The feature that stood out at this site was a tyrosine in a loop, right beside a helical patch of small and greasy side chains. It belonged to a DUF4145 domain-containing protein from Pseudomonadota, and the binder was a nanobody. Everything below is computed: the complexes were modeled, and whether a change helped or hurt was predicted from those models, not measured at the bench.

Target sequence: MQSELFENELEQSTELLRTGYVTAAAVIAGVVLETHIRTLCNERDIQIGKLDKMNSDLAKANVYNLSVQKRITAIADIRNKAAHGRTTEFVESDVVDMISYIQRFLSDYP
Starting nanobody: EVQLVESGGGLVQAGGSLRLSCVASGINSNIDNMAWYRQPPGNERDWVATILGDAIYYADSVKGRFTVSRDNAKNTLYLQMNSLEPEDTATYYCWDYGNEIWGQGTLVTVSS

In silico complex, binder last:
């Protein structure tokens, strides 16, 4: 059920990117990422908080490894820029990579 | 040239409500794909809400309290803010995703 909701929003993010709305795509993809990270934390009784802390705690709990943690950190930077309105600090290819990885992440860590 | 003008900010007591307006004008202006952002004093600008066609998304911190709507006839985007808290104090900006422009901002101050 949550996977279906995230897939619909991520599909919307992909369509936004395809039609030239790069910042909107990053915002929506960022919502998908943070929501899923929060879900993973809740399922494991890990405290909800800032994205970077939740990411670190999930890795410490061996939900995923350091390589995954580093990728989440990198795409969270794009999400932070979009969320802070720093619209000139990322480009379309950054958001393509972000969405692609989030799709894989949702599949690998349901 | 597309311009965005926000209005409706002011001083309000905690628990109160305000409605902000963002009027878009100029050739190729529309309010189809818009966002609200806010900048608290001394802090970075933060995303509040996004409207993309019929889809509306909210930041967790405002979900259930804020509502975005539009009036196409007036080319105006609204942000209805209810149950205001001191942490909602900020300058509120509208952003046009298509034209990639900001409005001038409108200040909202929520007193405790």
């Amino acid at each position: 059920m949550q996977s279906e909701l995230f897939e619909n929003e991520l599909e919307q993010s992909t369509e936004l990117l395809r039609t030239g709305y790069v910042t909107a795509a990053a915002v929506i993809a960022g919502v998908v990422l943070e929501t899923h990270i929060r879900t993973l934390c809740n399922e494991r009784d890990i405290q909800i908080g800032k994205l970077d802390k939740m990411n670190s705690d999930l890795a410490k709990a061996n939900v995923y490894n350091l390589s995954v943690q580093k990728r989440i950190t990198a795409i969270a930077d794009i999400r932070n820029k979009a969320a802070h309105g720093r619209t000139t600090e990322f480009v379309e290819s950054d958001v393509v990579d972000m969405i692609s990885y989030i799709q894989r992440f949702l599949s690998d860590y349901p | 040239e597309v311009q965005l003008v926000e209005s409706g900010g002011g001083l309000v007591q905690a628990g109160g409500s305000l409605r902000l307006s963002c009027v878009a004008s100029g050739i190729n202006s529309n309010i189809d794909n818009m966002a609200w952002y806010r900048q608290p004093p001394g802090n970075e600008r933060d995303w509040v809400a996004t409207i993309l066609g019929d889809a509306i998304y909210y930041a967790d911190s405002v979900k259930g309290r804020f509502t975005v709507s539009r009036d196409n006839a007036k080319n105006t985007l609204y942000l209805q803010m209810n149950s205001l808290e001191p942490e909602d104090t900020a300058t509120y900006y509208c952003w046009d995703y298509g034209n990639e422009i900001w409005g001038q901002g409108t200040l909202v101050t929520v007193s405790s």

Numbering ran straight along each chain, not by an antibody scheme. In the starting model, the target's Tyr21 met the binder's Asn33 (CDR1), which packed against it and hydrogen-bonded to it, and Tyr97 (CDR3), which also covered Thr23 and Ala24. In CDR2, Leu52 sat on Leu16, Ala24 and Ile28, while Tyr57 packed on Glu9, Gln12 and Ile28 and hydrogen-bonded to Gln12. Trp95 (CDR3) rested on Thr87.

The framework did a lot too. Tyr37 hydrogen-bonded to the backbone of Ala82 and packed on Ala83, His84 and Gly85. Glu44 packed on His84 and formed a salt bridge with Arg86, and Asp60 formed one with Arg38. Arg45 used its backbone, and Asp46 its side chain, to hydrogen-bond to His84. Trp47 packed on Val27, Val31 and Ala83 and paired backbone to backbone with Ala83; Trp102 packed on Gly85.

The first candidate carried Y57L, replacing the CDR2 tyrosine that touched Glu9, Gln12 and Ile28. Predicted binding was evaluated for Y57L, which hurt binding. The model gave no reliable placement for Leu57, so no new contacts could be read. Leucine has neither a ring nor a hydroxyl, which may be why it was a poor stand-in. The parent stayed as it was.

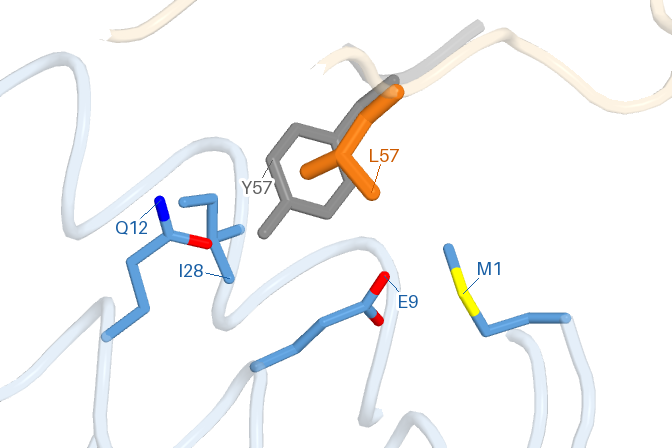
Y57L near the target's Glu9, Gln12 and Ile28, with the old side chain in gray, the new one in orange and target residues in blue. Only one of the repeated predictions is pictured each time, with dashes for its possible hydrogen bonds; the text follows the consensus of the predictions, so the two can differ.

Next came L52Q, Y57W and Y97W together, altering the Leu16/Ala24/Ile28 contact, the Glu9/Gln12/Ile28 contact and the Tyr21/Thr23/Ala24 contact. L52Q, Y57W, Y97W — predicted call: much worse. The pose was too uncertain to interpret. Putting a polar glutamine where leucine had met greasy residues may have contributed, but the three substitutions could not be separated. The parent was kept.

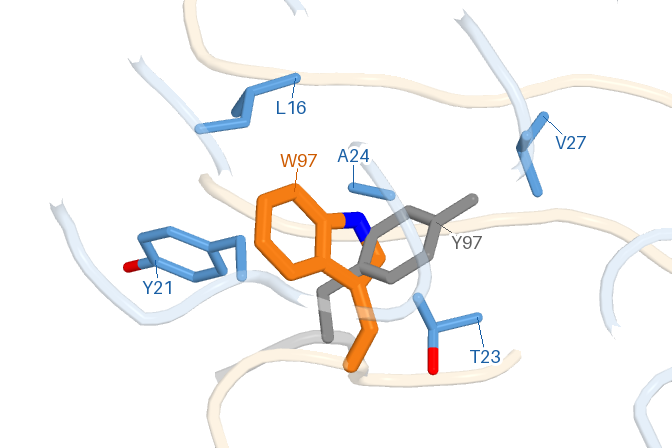
Y97W laid onto the earlier design's pose, near Tyr21, Thr23 and Ala24.

Y97W was then tried alone, changing only the CDR3 tyrosine over Tyr21, Thr23 and Ala24. With Y97W, the binder was predicted to bind the target less tightly. The new contacts could not be trusted here either; tryptophan's extra bulk was a possible culprit. The parent did not change.

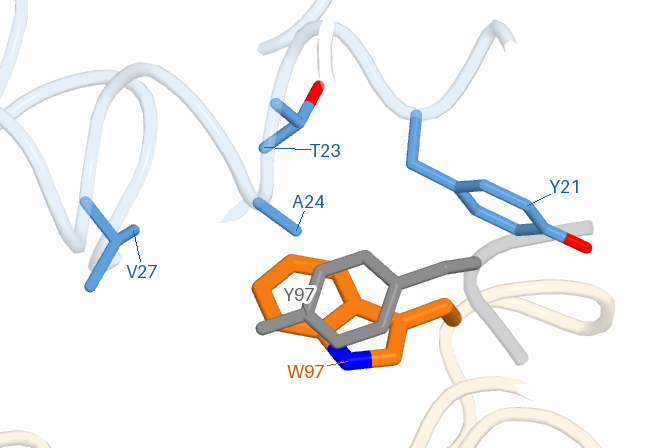
Y97W on its own, near Tyr21, Thr23 and Ala24.

The next candidate combined N33V, L52T and Y57F. Asn33 had hydrogen-bonded to and packed on Tyr21, Leu52 had covered Leu16, Ala24 and Ile28, and Tyr57 had packed on Glu9, Gln12 and Ile28 with a hydrogen bond to Gln12. So, the triple variant versus the parent: the variant was predicted to bind tighter. Val33 still packed on Tyr21, Thr52 kept only Leu16, and Phe57 kept Glu9 and Ile28. On paper that was fewer contacts, so they didn't explain the gain, and no single substitution could claim it. This became the new parent.

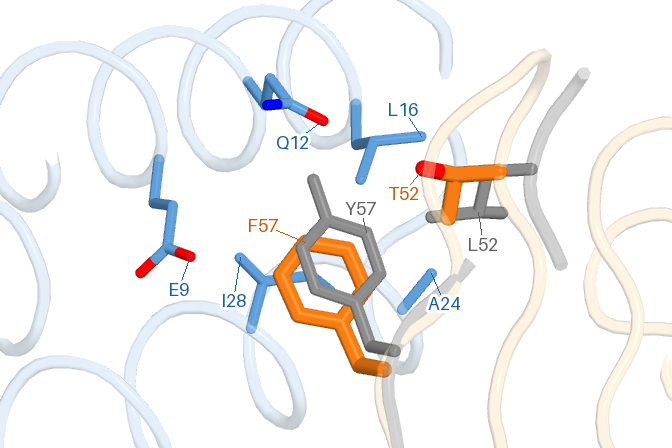
Y57F and L52T, near Glu9, Gln12, Leu16 and Ile28.

On that background, Y97L replaced the same CDR3 tyrosine, still on Tyr21, Thr23 and Ala24. Predicted binding was evaluated for Y97L, which hurt binding badly. Leu97 had no dependable placement. Loss of the aromatic ring was a reasonable suspect. The parent stood.

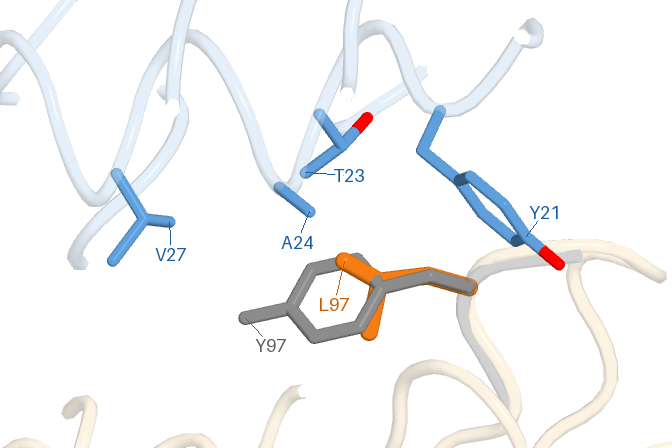
Y97L laid onto the earlier design's pose, near Tyr21, Thr23 and Ala24.

T52Q, Y97T and G98M followed as a set. Thr52 had packed on Leu16, Tyr97 had its usual three partners, and Gly98, next door in CDR3, only grazed Tyr21. T52Q, Y97T, G98M — predicted call: much worse. No contacts could be assigned with confidence. Threonine is far smaller than tyrosine, which may have cost coverage, though the other two changes were confounded with it. The parent was retained.

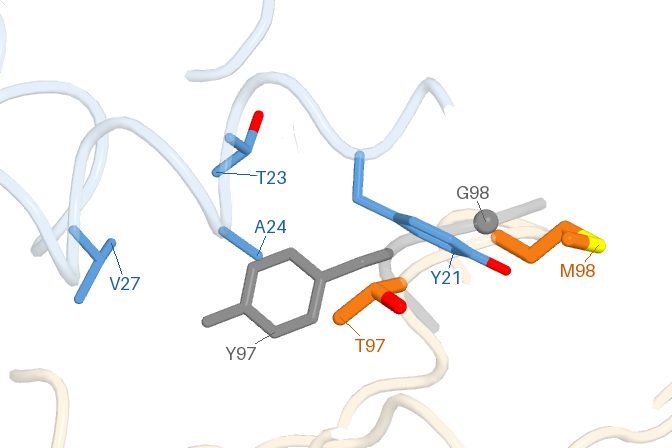
Y97T and G98M, near Tyr21, Thr23 and Ala24.

Y97W was repeated on the improved parent, where Tyr97 still held Tyr21, Thr23 and Ala24. With Y97W, the binder was predicted to bind the target far less tightly. The placement was again unreliable, and excess bulk remained only a guess. The parent carried on.

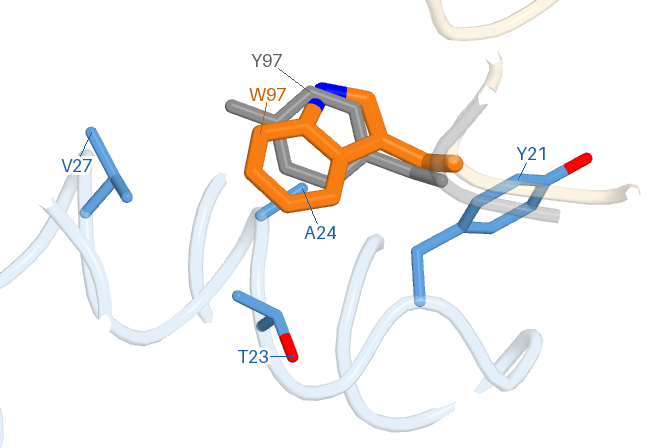
Y97W on the updated parent, near Tyr21, Thr23 and Ala24.

D54T changed a CDR2 aspartate that had no lasting contact with the target. So, the D54T variant versus the parent: the variant was predicted to bind tighter. Thr54 hydrogen-bonded to Gln12, and Tyr37's packing on Ala83 reappeared. The likely reason was that a small, neutral, polar side chain suited a neutral glutamine. D54T was carried forward.

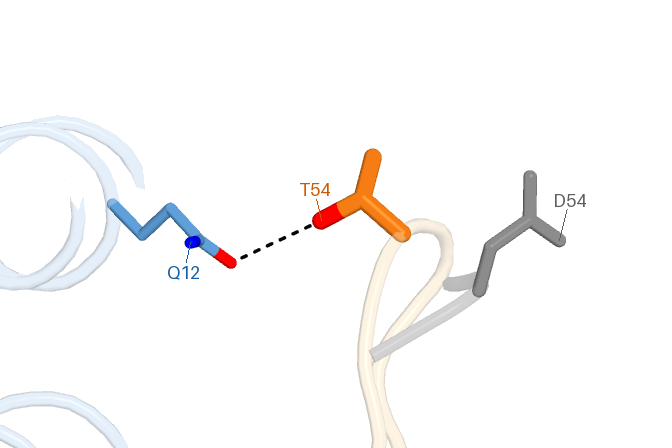
D54T, near Gln12.

F57L tested the ring that now packed on Glu9 and Ile28. Predicted binding was evaluated for F57L, which hurt binding. Leu57 shifted its packing to Ile28 and Val31 and gave up Glu9. Leucine was still greasy, so the missing aromatic surface probably mattered. The parent was unchanged.

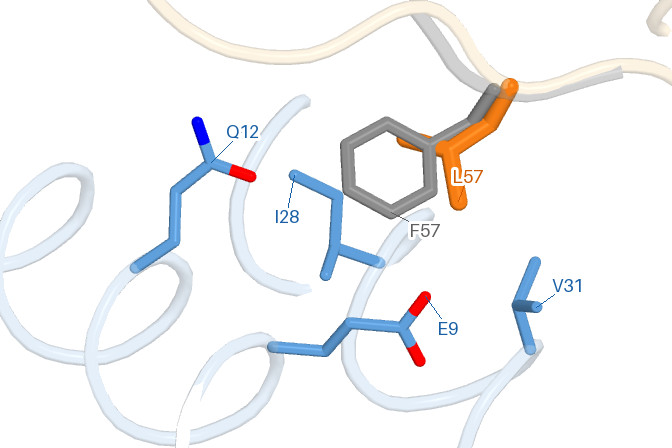
F57L, near Glu9, Gln12, Ile28 and Val31.

Then came V33F, A55H and Y97S. Val33 had packed on Tyr21, Ala55 in CDR2 had only skimmed Gln12, and Tyr97 had covered Tyr21, Thr23 and Ala24. V33F, A55H, Y97S — predicted call: much worse. Phe33 reached Leu16 as well as Tyr21, and His55 packed on Phe6 and Gln12 and hydrogen-bonded to the backbone of Phe6. Thr52 and Phe57 also picked up Gln12, but Thr54 lost its hydrogen bond there and Tyr37 lost Ala83. Ser97 kept only a trace of Tyr21 and Ala24, and its small size may have left that patch uncovered. The parent held.

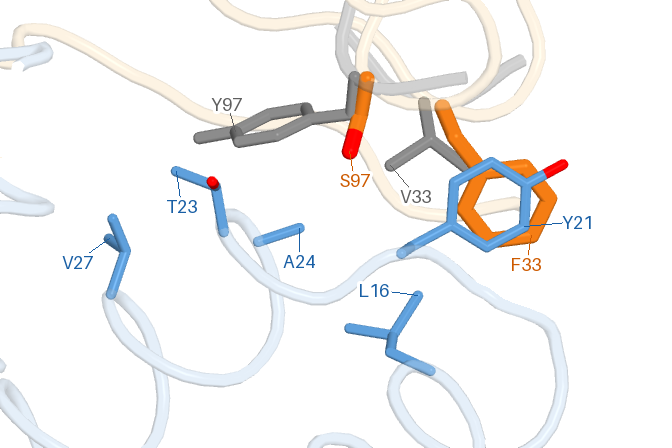
V33F and Y97S, near Leu16, Tyr21, Thr23 and Ala24.

Y97W came up once more, now with Thr54 in the parent and Tyr97 on the same three residues. With Y97W, the binder was predicted to bind the target far less tightly. This time the pose was readable, and Trp97 touched Tyr21, Thr23 and Ala24 just as tyrosine had. Asp32 even gained a hydrogen bond to Tyr21, Trp47 gained Ile28 and Phe57 gained Gln12. The contacts did not explain the drop. The parent remained.

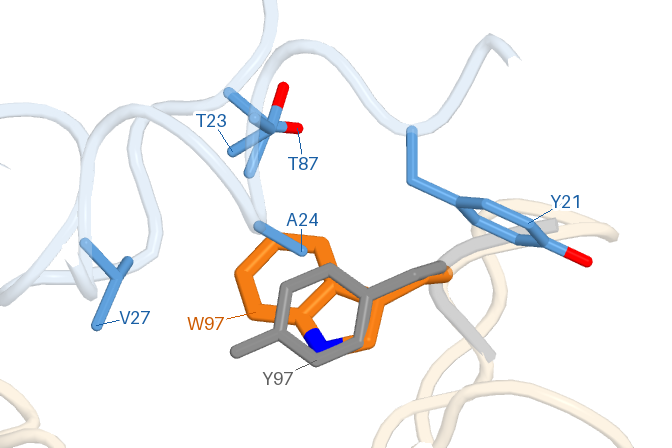
Y97W on the Thr54 parent, near Tyr21, Thr23, Ala24 and Thr87.

V33Q, A55T and F57L were combined next, touching the Tyr21 contact, the faint Gln12 contact and the Glu9/Ile28 contact. So, this variant versus the parent: it was predicted to bind much weaker. Gln33 still packed on Tyr21, Thr55 packed on and hydrogen-bonded to Gln12, and Thr52 hydrogen-bonded there too. Against that, Thr54 lost its Gln12 bond, Tyr97 lost Tyr21, and Leu57 swapped Glu9 for Val31. Losing the ring at 57 probably contributed, as F57L alone had also been predicted worse. The parent stayed.

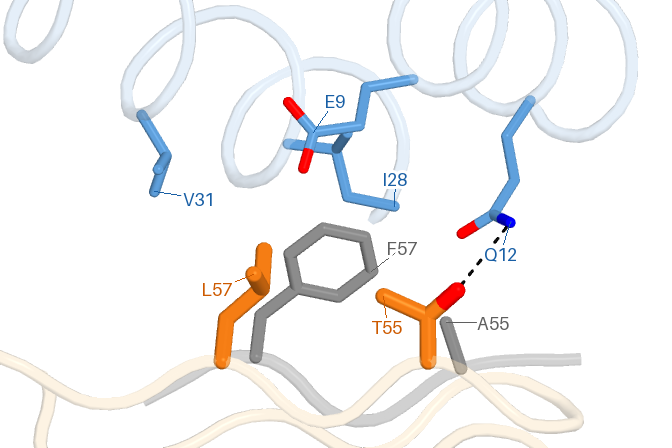
F57L and A55T, near Glu9, Gln12, Ile28 and Val31.

V33M, T54E and Y97L replaced the Tyr21 packing, the Gln12 hydrogen bond and the CDR3 tyrosine's three contacts. Predicted binding was evaluated for the trio, which hurt binding badly. No new contacts could be read reliably. Y97L alone had fared just as poorly on an earlier parent, so a lost ring may have been part of it. The parent was kept.

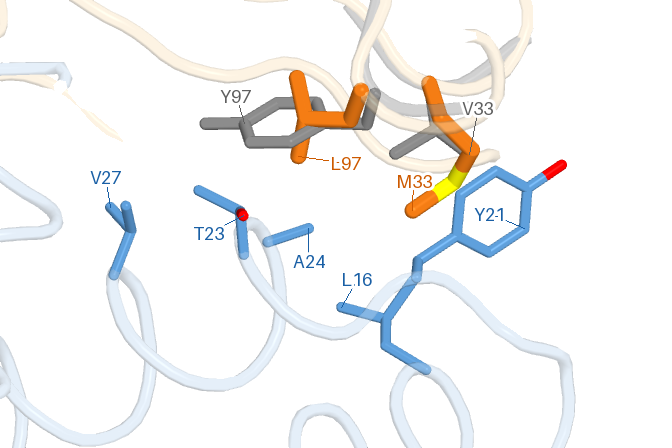
Y97L and V33M laid onto the earlier design's pose, near Leu16, Tyr21, Thr23 and Ala24.

W95S took away the CDR3 tryptophan that packed on Thr87. W95S — predicted call: much worse. Ser95 made no lasting contact and the whole pose moved. A small polar side chain probably could not replace the lost greasy bulk. The parent stood.

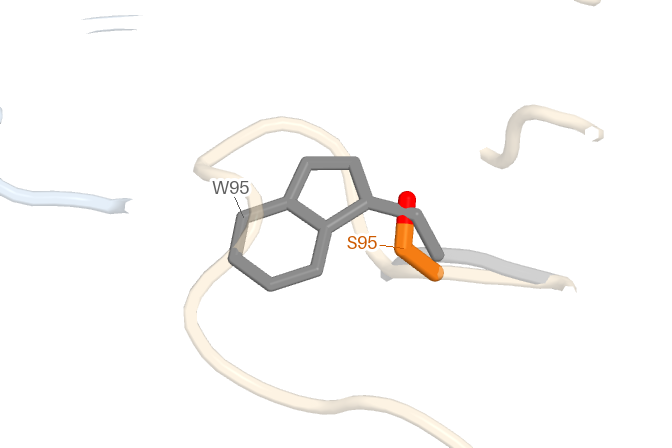
W95S, with the old binder laid onto the new pose and no target residue close enough to draw.

W95L put a different side chain at that same Thr87-facing position. With W95L, the binder was predicted to bind the target more tightly. Yet Leu95 made no steady target contact, and Tyr97 lost its packing on Tyr21. The contacts didn't explain the gain; perhaps a greasy residue here mainly supported the binder's own loop. W95L became the parent.

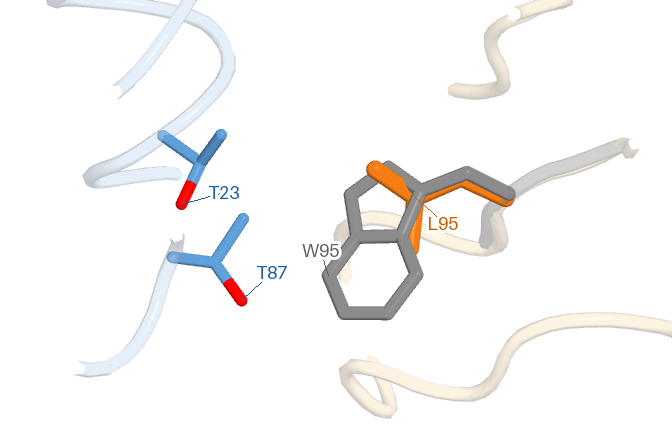
W95L, near Thr23 and Thr87.

G98D altered the glycine that brushed Tyr21. So, the G98D variant versus the parent: the variant was predicted to bind much weaker. Asp98 could not be placed confidently. Adding both a side chain and a negative charge was the probable trouble. The parent was retained.

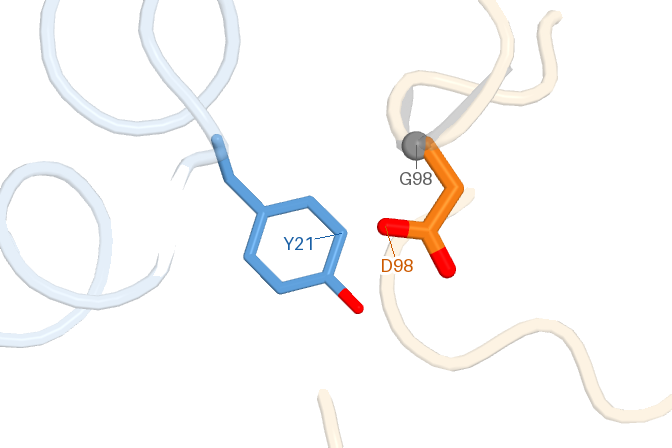
G98D laid onto the earlier design's pose, near Tyr21.

T54F, F57M and G98S changed the Gln12 hydrogen bond, the Glu9/Ile28 packing and the light touch on Tyr21. Predicted binding was evaluated for this set, which hurt binding badly. Phe54 packed on Gln12 and Leu16, Met57 added Val31 to Glu9 and Ile28, and Ser98 still only brushed Tyr21. Greasy contact grew, but the polar link to Gln12 was gone, a possible cost. The parent was unchanged.

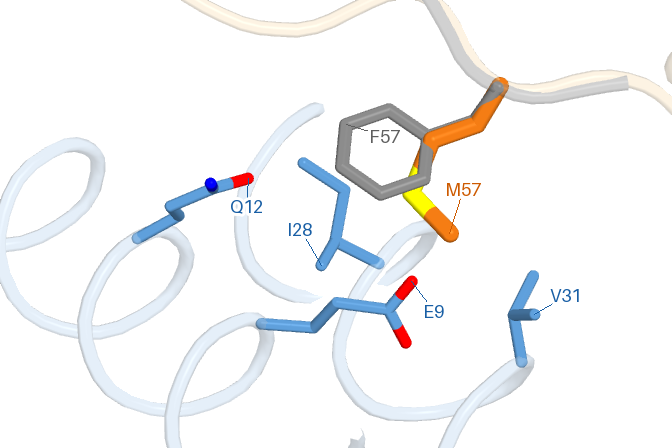
F57M, near Glu9, Gln12, Ile28 and Val31.

V33D, T54I and F57L replaced Val33, now on Leu16 and Tyr21, Thr54 with its Gln12 hydrogen bond, and Phe57 on Glu9 and Ile28. V33D, T54I, F57L — predicted call: much worse. The pose shifted. Asp33 kept only Tyr21, Leu57 kept only Ile28, and Ile54 packed on Glu15, Leu16, Thr19 and Tyr21. Asp32, Thr52 and the backbone of Gly53 gained Tyr21 contacts, but Asp60 lost its salt bridge with Arg38. Losing that charge pairing may have hurt. The parent was not replaced.

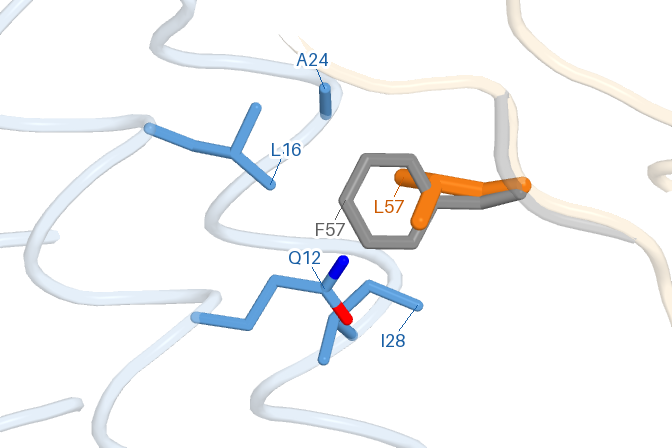
F57L, with the old binder laid onto the new pose, near Gln12, Leu16, Ala24 and Ile28.

The best design overall was therefore the W95L parent, carrying N33V, L52T, D54T, Y57F and W95L. It was predicted to bind far better than the start.

Final nanobody: EVQLVESGGGLVQAGGSLRLSCVASGINSNIDVMAWYRQPPGNERDWVATITGTAIFYADSVKGRFTVSRDNAKNTLYLQMNSLEPEDTATYYCLDYGNEIWGQGTLVTVSS

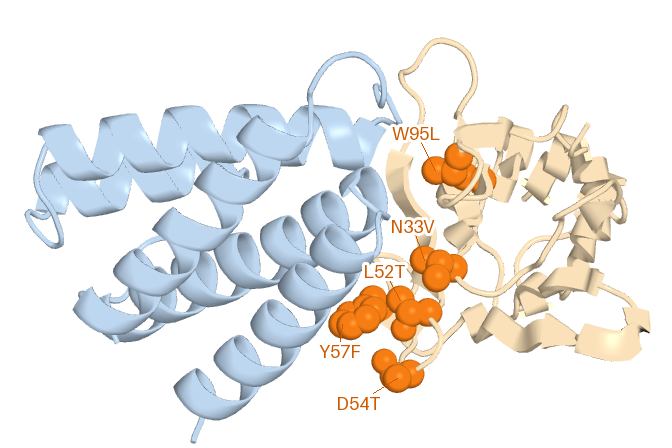
The whole final complex, with the target in pale blue, the binder in pale orange and the side chains changed from the start as orange spheres.

What did this target want, going by the predictions? Position 97 gave the clearest answer: keep tyrosine over Thr23 and Ala24. Trp and Leu were each predicted worse on their own, and Thr and Ser appeared only in losing combinations. Position 57 favored an aromatic, with phenylalanine in the best design; leucine alone lost on two backgrounds, while Trp and Met were tested only in mixed sets. At 54, threonine's hydrogen bond to Gln12 looked useful, and Glu, Phe and Ile all sat in failed combinations.

Position 95 favored leucine over tryptophan and strongly disfavored serine, though not for any visible target contact. Gly98 was best left alone, certainly not turned into aspartate. Val33 against Leu16 and Tyr21, and Thr52 against Leu16, belonged to the best design, but neither was ever isolated, so I would hold those loosely. The framework contacts were never mutated; the sensible default was to preserve Trp47's greasy packing, the hydrogen bonds around Ala82 to His84, and the acids Glu44 and Asp60 facing Arg86 and Arg38. Finally, more contacts did not reliably mean a better prediction: Y97W gained several and still lost.